# Side-chain replacements in an antibody Fv against a Desulfobulbaceae CULT domain

The surface covered by this antibody consisted of two cysteine-containing loops and neighbouring strands on a CULT domain-containing protein from Desulfobulbaceae. It offered aromatic rings, exposed backbone and two arginines. All structures here were predicted, and each effect described rests on a computed assessment of the interface rather than a measurement.

Target sequence: MRGEPAGRRDETVLSDDREEEREGENPGIFCRTCAHRISSDNDRIAVNGSHTHTFFNPAGLVFELGCFRRAPGCLVSSEASNQFTWFAGYSWRPAFCARCAGHLGWRFEKVDHAFFSLILANLKNG

Starting Fv: VH: EVQLVESGGGLVQPGGSLRLSCAASGYTFSNYAIHWVRQAPGKGLEWIGGINPEYGFSIFSPKFKGRFTISADTSKNTAYLQMNSLRAEDTAVYYCARQDGDDILLYWGQGTLVTVSS VL: DIQMTQSPSSLSASVGDRVTITCRASSSDEYTTVHWYQQKPGKAPKLLIYSYDNLQSGVPSRFSGSRSGTDFTLTISSLQPEDFATYYCQQLDSDDTERTFGQGTKVEIK

Predicted starting complex, target first:
């Protein structure tokens, strides 16, 4: 029997008290290109002590990333890789907007945990 | 000047296959998704699917998933629509279009006619 | 599956007439919008208005768009000879991955 409590994970949830007071809203996080809903503010997490990370790929491109526990608006590549992984112990799959196929970041995975690291420049807040 | 040019249309028998090409120029091909939209004679516009050319990642309307595939060759700046098991109702003008911001289809090709008839 | 109801399916009008075309979206939430396209015979569609009320560059100001609830309207304030064409709306909903076009409205000379 799997005993994980719903809504109680070891991940750090980032929230804004003003949002809760105003509407009880969970503002969407959207694809910048097509406005498809990708995730939400309540899905922001910190990984290795930070929500945001700046990394380089092997081609020297710089990515400013935000980490999310889930991204329902993404589809991921069928092939995983561990080459040049930015998060030790994780493999990764490219993640794409399910509506427009735009590259939005990566899903990072290991046996018992996964999260999305999404390119902040390719997102917009709702 | 952004240009998209479809080719490969023609007459094909029911059950046949056809590959359409969308040759792109005037911009960095890998930076923009390409979508395929068709229009049967006297009918409206119907979205088929699209592709991210950089990753070769394609998406489809559920109606077309399985019979049609979309691919791209970044060395030729060309996207492709592979159509299999064609039927008379697939007779249409097929357009490719580049996706721009705000999910608009701003640049379109001229279209290529596919006729499925015995 | 999103249903987009575009009306009328055709209309006849004279040069100078005010023309309105309506698309009814499946949802009235703030994340639902439409784009409007014009298509002339033998040509590809051309974007006129995006996000229901934004006029695309190079499109004459006689074209405008508006929204009331689930009803999105394209208006041509004074029809010109070059405006005889078929008009399509395309619905966008942030929670839907499909791109659905309305069935079209043919605007014909009277």
């Amino acid at each position: 029997m799997r005993g994980e409590p719903a809504g109680r994970r070891d991940e750090t949830v980032l929230s804004d008290d003003r949002e809760e007071e105003r509407e009880g809203e969970n503002p969407g996080i959207f694809c910048r290109t097509c406005a498809h809903r990708i995730s939400s503010d309540n899905d922001r997490i910190a990984v290795n002590g930070s929500h945001t990370h700046t990394f380089f790929n092997p081609a020297g491109l710089v990515f400013e990333l935000g980490c999310f526990r889930r991204a329902p608006g993404c589809l991921v590549s069928s092939e995983a890789s561990n080459q040049f992984t930015w998060f030790a112990g994780y493999s990764w799959r490219p993640a794409f907007c399910a509506r427009c196929a735009g590259h939005l970041g990566w899903r990072f995975e290991k046996v018992d945990h996964a999260f999305f690291s999404l390119i902040l420049a390719n997102l917009k807040n709702g | 000047e952004v240009q998209l040019v479809e080719s490969g249309g023609g007459l094909v028998q029911p059950g046949g296959s056809l590959r359409l090409s969308c040759a792109a120029s005037g911009y960095t091909f890998s930076n923009y998704a390409i979508h395929w939209v068709r229009q049967a004679p006297g009918k409206g516009l119907e979205w088929i699917g699209g592709i991210n050319p950089e990753y070769g990642f394609s998406i489809f309307s559920p109606k077309f998933k399985g019979r049609f595939t979309i691919s791209a060759d970044t060395s030729k700046n060309t996207a492709y629509l592979q159509m299999n098991s064609l039927r008379a109702e697939d007779t249409a003008v097929y357009y490719c279009a580049r996706q721009d911001g705000d999910d608009i289809l701003l640049y379109w090709g001229q279209g290529t006619l596919v006729t499925v008839s015995s | 599956d999103i249903q987009m109801t575009q009306s009328p399916s055709s209309l006849s009008a004279s040069v100078g007439d005010r023309v309105t075309i309506t698309c009814r979206a499946s949802s009235s939430d703030e994340y639902t919008t439409v784009h409007w396209y014009q298509q002339k015979p033998g040509k590809a569609p051309k974007l006129l208005i995006y996000s229901y009320d934004n006029l695309q560059s190079g499109v004459p100001s006689r074209f405008s768009g508006s929204r009331s609830g689930t009803d999105f309207t394209l208006t041509i304030s004074s029809l010109q000879p070059e405006d005889f064409a078929t008009y399509y709306c395309q619905q966008l909903d942030s929670d839907d991955t499909e791109r659905t076009f309305g069935q079209g409205t043919k605007v014909e000379i009277k």

H: and L: mark the antibody's heavy and light chains, numbered sequentially rather than by an antibody scheme; unprefixed residues belong to the target. Each step modified the parent sequence, meaning the best design up to then.

## Step 1: H:p.Asp103Asn

The H:p.Asp103Asn variant was predicted to bind far less strongly than the parent sequence. In CDR-H3, H:Asp103 had formed a salt bridge with target Arg99, rested against Cys34 and shared a backbone hydrogen bond with Thr33. The variant could not be placed reliably. Asparagine is similar in size but neutral, so the lost charge was the likely cause.

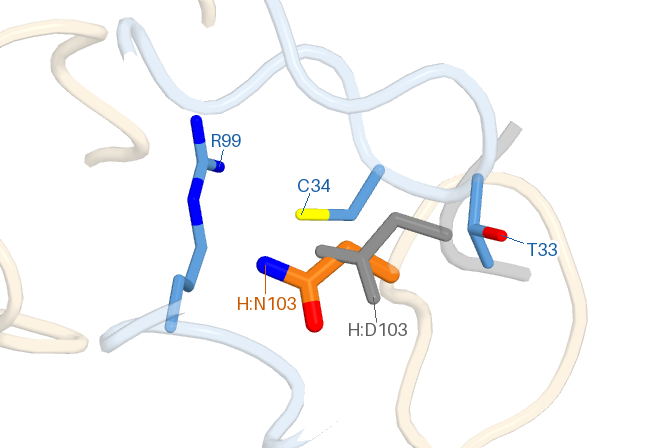
H:p.Asp103Asn near target Thr33, Cys34 and Arg99, with the old side chain gray, the new one orange and target residues blue. Throughout, dashed lines are the polar contacts of just the one model drawn; the discussion ignores those that don't recur across predictions.

## Step 2: H:p.Gly101Tyr/L:p.Asp96Tyr

Computationally, the binder carrying H:p.Gly101Tyr/L:p.Asp96Tyr bound very unfavorably compared with the parent sequence. H:Gly101 in CDR-H3 had only grazed Thr33, and L:Asp96 in CDR-L3 had brushed His36 and Arg99. No dependable complex emerged. Two large rings may have crowded these loops, but neither replacement was tested alone.

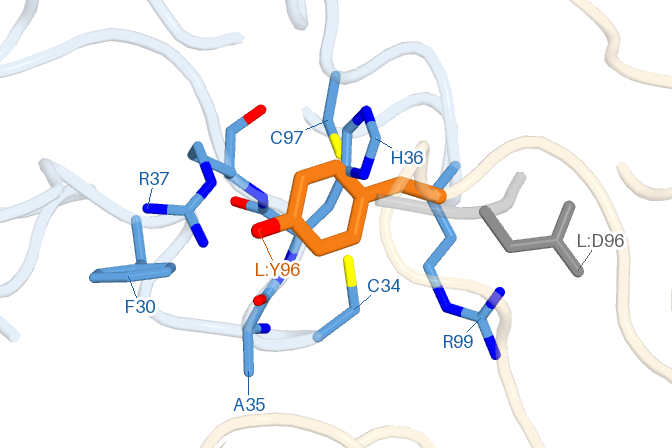
L:p.Asp96Tyr laid onto the parent pose, near target His36, Arg37 and Arg99.

## Step 3: H:p.Asp103Ser/L:p.Asp95Glu

With H:p.Asp103Ser/L:p.Asp95Glu, predicted binding was sharply diminished. Both aspartates had made salt bridges, H:Asp103 with target Arg99 and L:Asp95 in CDR-L3 with Arg37, and the variant's position was uncertain. Serine removed a charge that step 1 had suggested was important, though the longer glutamate may also have contributed.

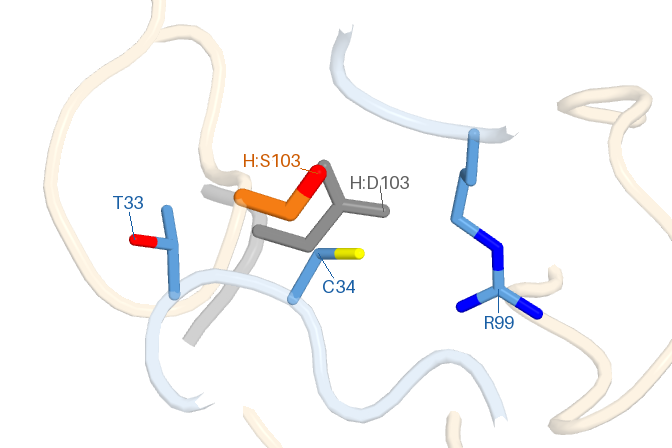
H:p.Asp103Ser beside target Thr33, Cys34 and Arg99.

## Step 4: L:p.Asp29Ser

The L:p.Asp29Ser variant was predicted to bind more strongly and became the parent sequence. Neither residue at this CDR-L1 position touched the target consistently, so contacts did not explain the gain. An indirect effect on loop shape or charge was possible.

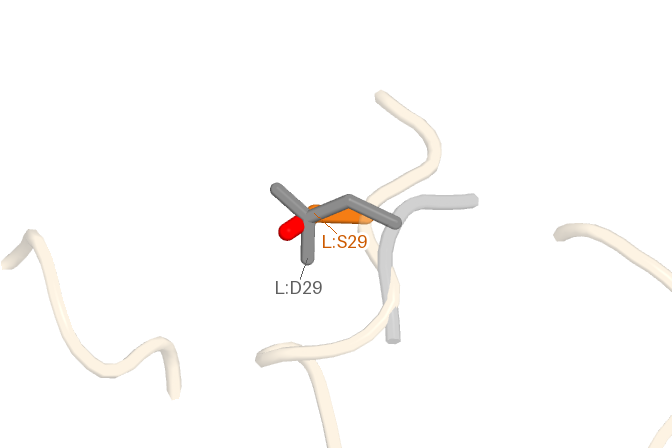
L:p.Asp29Ser, with no target residue close enough to be drawn.

## Step 5: H:p.Tyr55Asn

In the model, the binder carrying H:p.Tyr55Asn bound far less favorably than the parent sequence. This CDR-H2 tyrosine had lain against Phe96 and His103 and hydrogen-bonded to the latter. With asparagine, no trustworthy pose was found. A short amide probably could neither cover those rings nor reach as far as the hydroxyl.

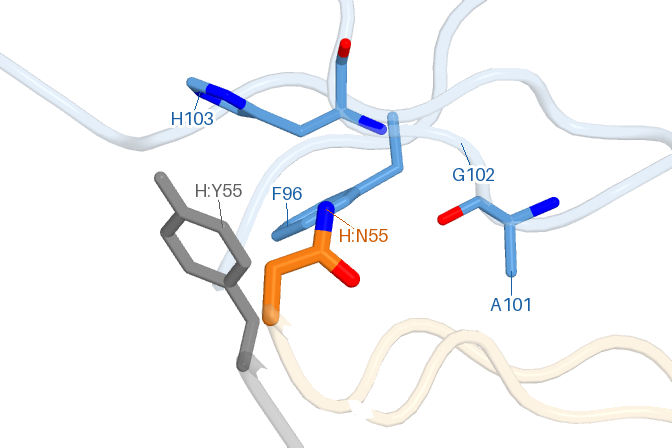
H:p.Tyr55Asn laid onto the parent pose, near target Phe96 and His103.

## Step 6: L:p.Ser94Ala

Predicted binding was essentially unaffected by L:p.Ser94Ala, and serine stayed. In CDR-L3, alanine preserved the packing on Phe30 and the hydrogen bonds from its own backbone to His36 and Arg37. It lost only serine's bond to the Ala35 backbone, suggesting that the hydroxyl was dispensable.

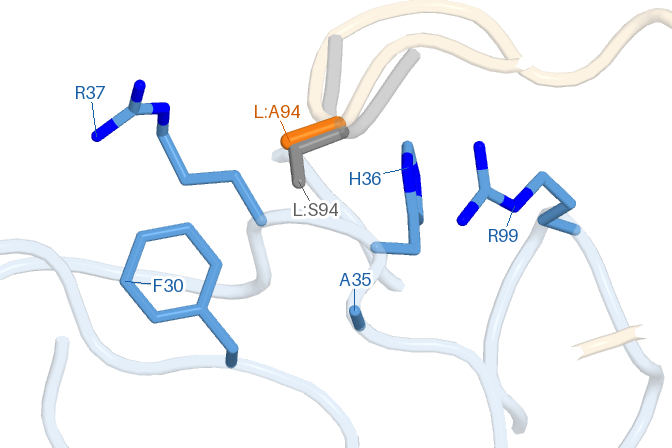
L:p.Ser94Ala among target Phe30, Ala35, His36 and Arg37.

## Step 7: L:p.Tyr31His

The L:p.Tyr31His variant was expected to bind about as strongly as the parent sequence and was not adopted. Both residues at this CDR-L1 position leaned on Phe30, so a smaller, more polar ring apparently sufficed.

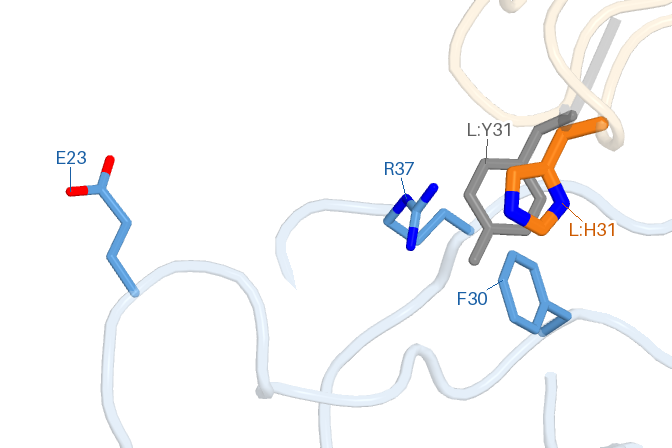
L:p.Tyr31His near target Glu23, Phe30 and Arg37.

## Step 8: H:p.Gln99Leu

Computationally, the binder carrying H:p.Gln99Leu bound favorably compared with the parent sequence, and leucine was carried forward. Both side chains packed against Cys100 from CDR-H3. With the contact unchanged, a plausible explanation was that a hydrocarbon suited the largely nonpolar cysteine better than an amide, which is costly to bury without hydrogen-bond partners.

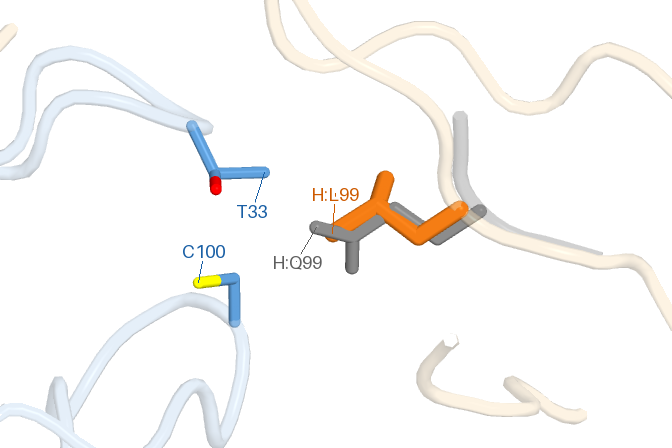
H:p.Gln99Leu beside target Thr33 and Cys100.

## Step 9: H:p.Asn52Trp

Modelled binding was greatly diminished by H:p.Asn52Trp. The CDR-H2 asparagine had nestled against Ala101 and hydrogen-bonded to its backbone, whereas the variant gave no reliable placement. Tryptophan was probably too bulky to reproduce that close polar fit.

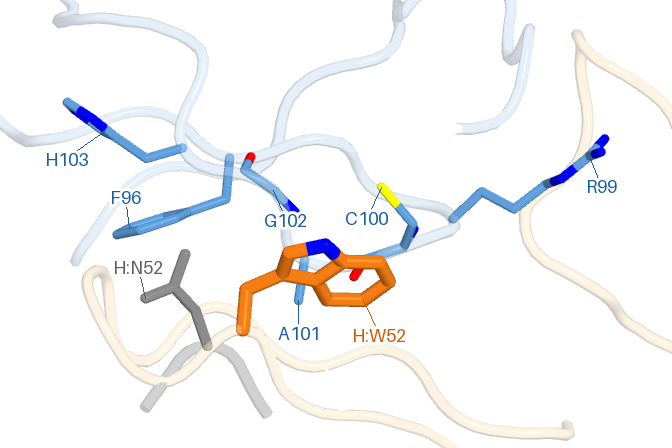
H:p.Asn52Trp laid onto the parent pose, near target Phe96, Ala101 and His103.

## Step 10: L:p.Ser94Gly

The L:p.Ser94Gly variant was predicted to bind less strongly than the parent sequence. Glycine kept the backbone bonds to His36 and Arg37 but lost both the Ala35 bond and the Phe30 packing. Since alanine had been tolerated, the missing beta carbon seemed responsible, through lost packing or a more flexible loop.

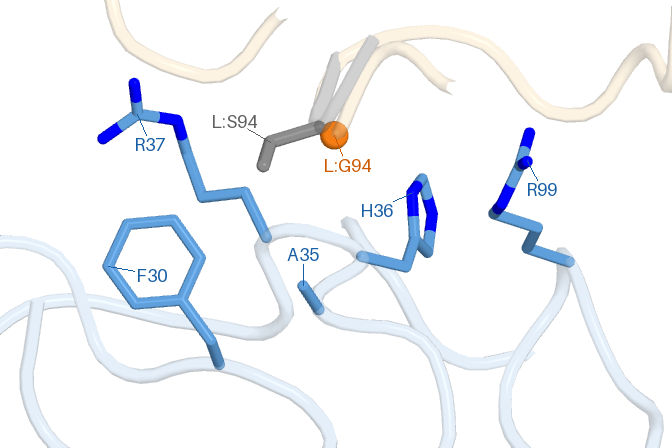
L:p.Ser94Gly among target Phe30, Ala35, His36 and Arg37.

## Step 11: H:p.Gly101Ala/L:p.Leu92Ala

In the model, the binder carrying H:p.Gly101Ala/L:p.Leu92Ala bound more favorably and became the parent sequence. Before and after, heavy position 101 only skimmed Thr33, and light position 92 in CDR-L3 made marginal contact with target Arg99. Alanine might have steadied CDR-H3 or made room in CDR-L3, but the contacts offered no explanation, and neither replacement could be credited alone.

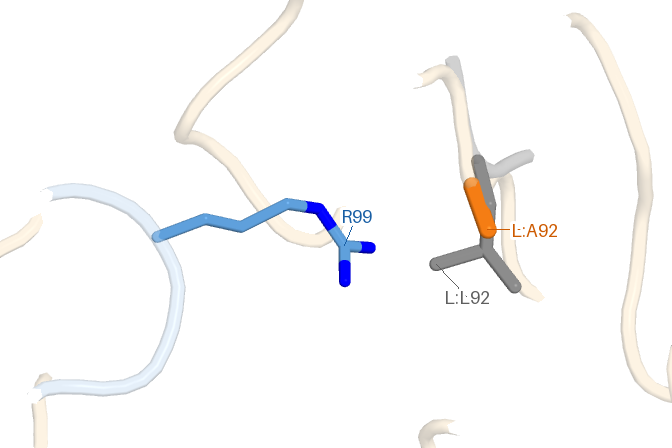
L:p.Leu92Ala beside target Arg99.

## Step 12: L:p.Asp95Glu/L:p.Arg99Tyr

With L:p.Asp95Glu/L:p.Arg99Tyr, predicted binding was severely diminished. Glutamate retained the Arg37 salt bridge and added packing there. In CDR-L3, L:Arg99 had packed on target Arg99 and hydrogen-bonded to its backbone despite their like charges; tyrosine kept only the packing. Elsewhere, H:Asn52 lost contact with Phe96, and L:Ser94 lost its Ala35 bond. Any relief from repulsion was apparently outweighed, though the two replacements' effects could not be separated.

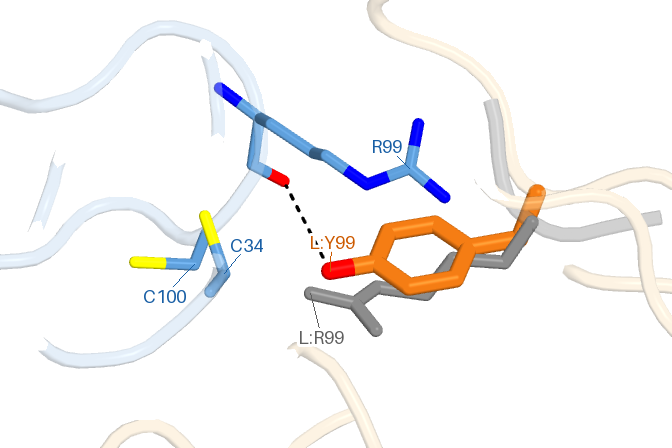
L:p.Arg99Tyr near target Cys34, Arg99 and Cys100.

## Step 13: H:p.Ala33Phe/H:p.Asp103Asn

The H:p.Ala33Phe/H:p.Asp103Asn variant was predicted to bind far less strongly than the parent sequence. H:Ala33 in CDR-H1 had lightly touched Cys100, while H:Asp103 had paired with target Arg99. No convincing complex was obtained. Asparagine alone had been very damaging in step 1, so little could be inferred about phenylalanine.

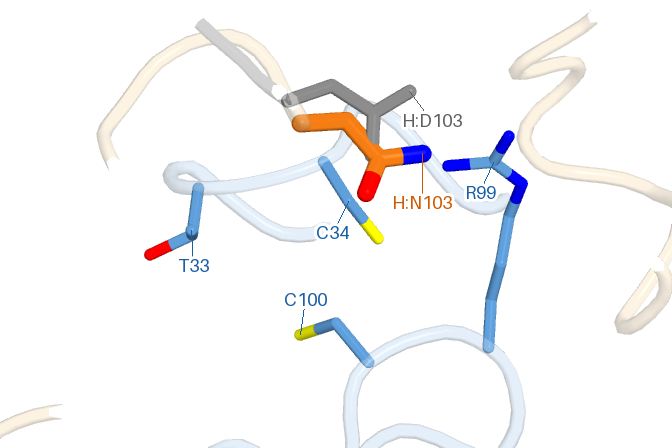
H:p.Asp103Asn laid onto the parent pose, near target Thr33, Cys34, Arg99 and Cys100.

## Step 14: L:p.Ala92Glu/L:p.Asp95Glu

Computationally, the binder carrying L:p.Ala92Glu/L:p.Asp95Glu bound very unfavorably compared with the parent sequence. L:Glu92 packed on target Arg99, which alanine had scarcely reached, but formed no salt bridge. L:Glu95 again kept the Arg37 bridge and added packing. Meanwhile, L:Ser94 lost its Ala35 bond and L:Thr97 its packing on target Arg99. The longer side chains may have displaced CDR-L3, since losing the Ala35 bond alone had been tolerated in step 6.

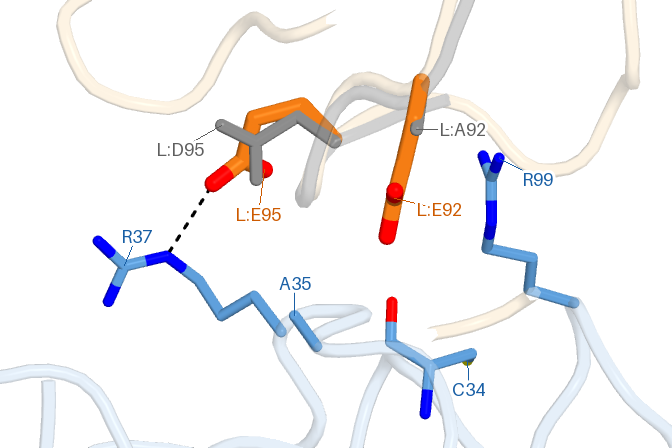
L:p.Ala92Glu/L:p.Asp95Glu near target Cys34, Ala35, Arg37 and Arg99.

## What the predictions favored against this target

The best design came from step 11 and carried H:p.Gln99Leu/H:p.Gly101Ala/L:p.Asp29Ser/L:p.Leu92Ala. It was predicted to bind far better than the starting Fv, with a confidently modelled interface.

Final Fv: VH: EVQLVESGGGLVQPGGSLRLSCAASGYTFSNYAIHWVRQAPGKGLEWIGGINPEYGFSIFSPKFKGRFTISADTSKNTAYLQMNSLRAEDTAVYYCARLDADDILLYWGQGTLVTVSS VL: DIQMTQSPSSLSASVGDRVTITCRASSSSEYTTVHWYQQKPGKAPKLLIYSYDNLQSGVPSRFSGSRSGTDFTLTISSLQPEDFATYYCQQADSDDTERTFGQGTKVEIK

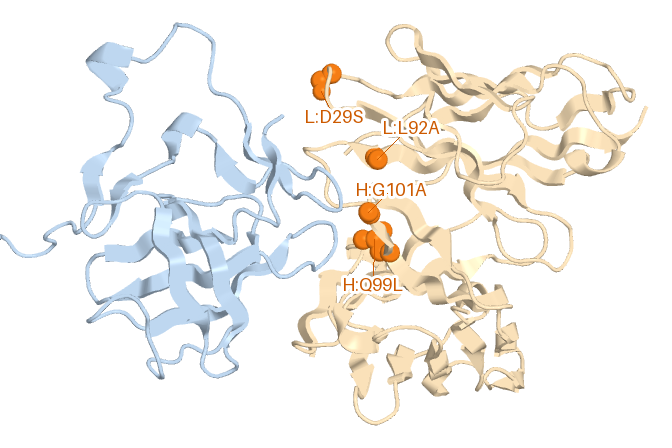
The whole final complex, with the target pale blue, the binder pale orange and side chains differing from the start as orange spheres.

The predictions favored an acidic side chain at H:Asp103 facing target Arg99, a hydrogen-bonding aromatic at H:Tyr55 against Phe96 and His103, and a compact polar residue at H:Asn52 beside Ala101. Cys100 was better served by nonpolar H:Leu99 than by glutamine. H:Phe57, H:Ile59 and L:Thr97 supplied further packing, and H:Asp102 a backbone bond to Thr33, but none was varied.

Against Phe30, light position 94 accepted serine or alanine, and light position 31 tyrosine or histidine. At the fringe, the predictions favored L:Ser29 and the pair H:Ala101 and L:Ala92. Keeping L:Asp95 opposite Arg37 and L:Arg99 against the target backbone looked safest: all three variants containing L:Glu95 fared far worse, although each carried a second replacement.

The changes to avoid were neutralizing H:Asp103, shrinking H:Tyr55 to asparagine, putting tryptophan at H:Asn52 and reducing L:Ser94 to glycine. Adding bulky or longer side chains to the CDR3 loops also looked risky, on evidence from paired replacements only.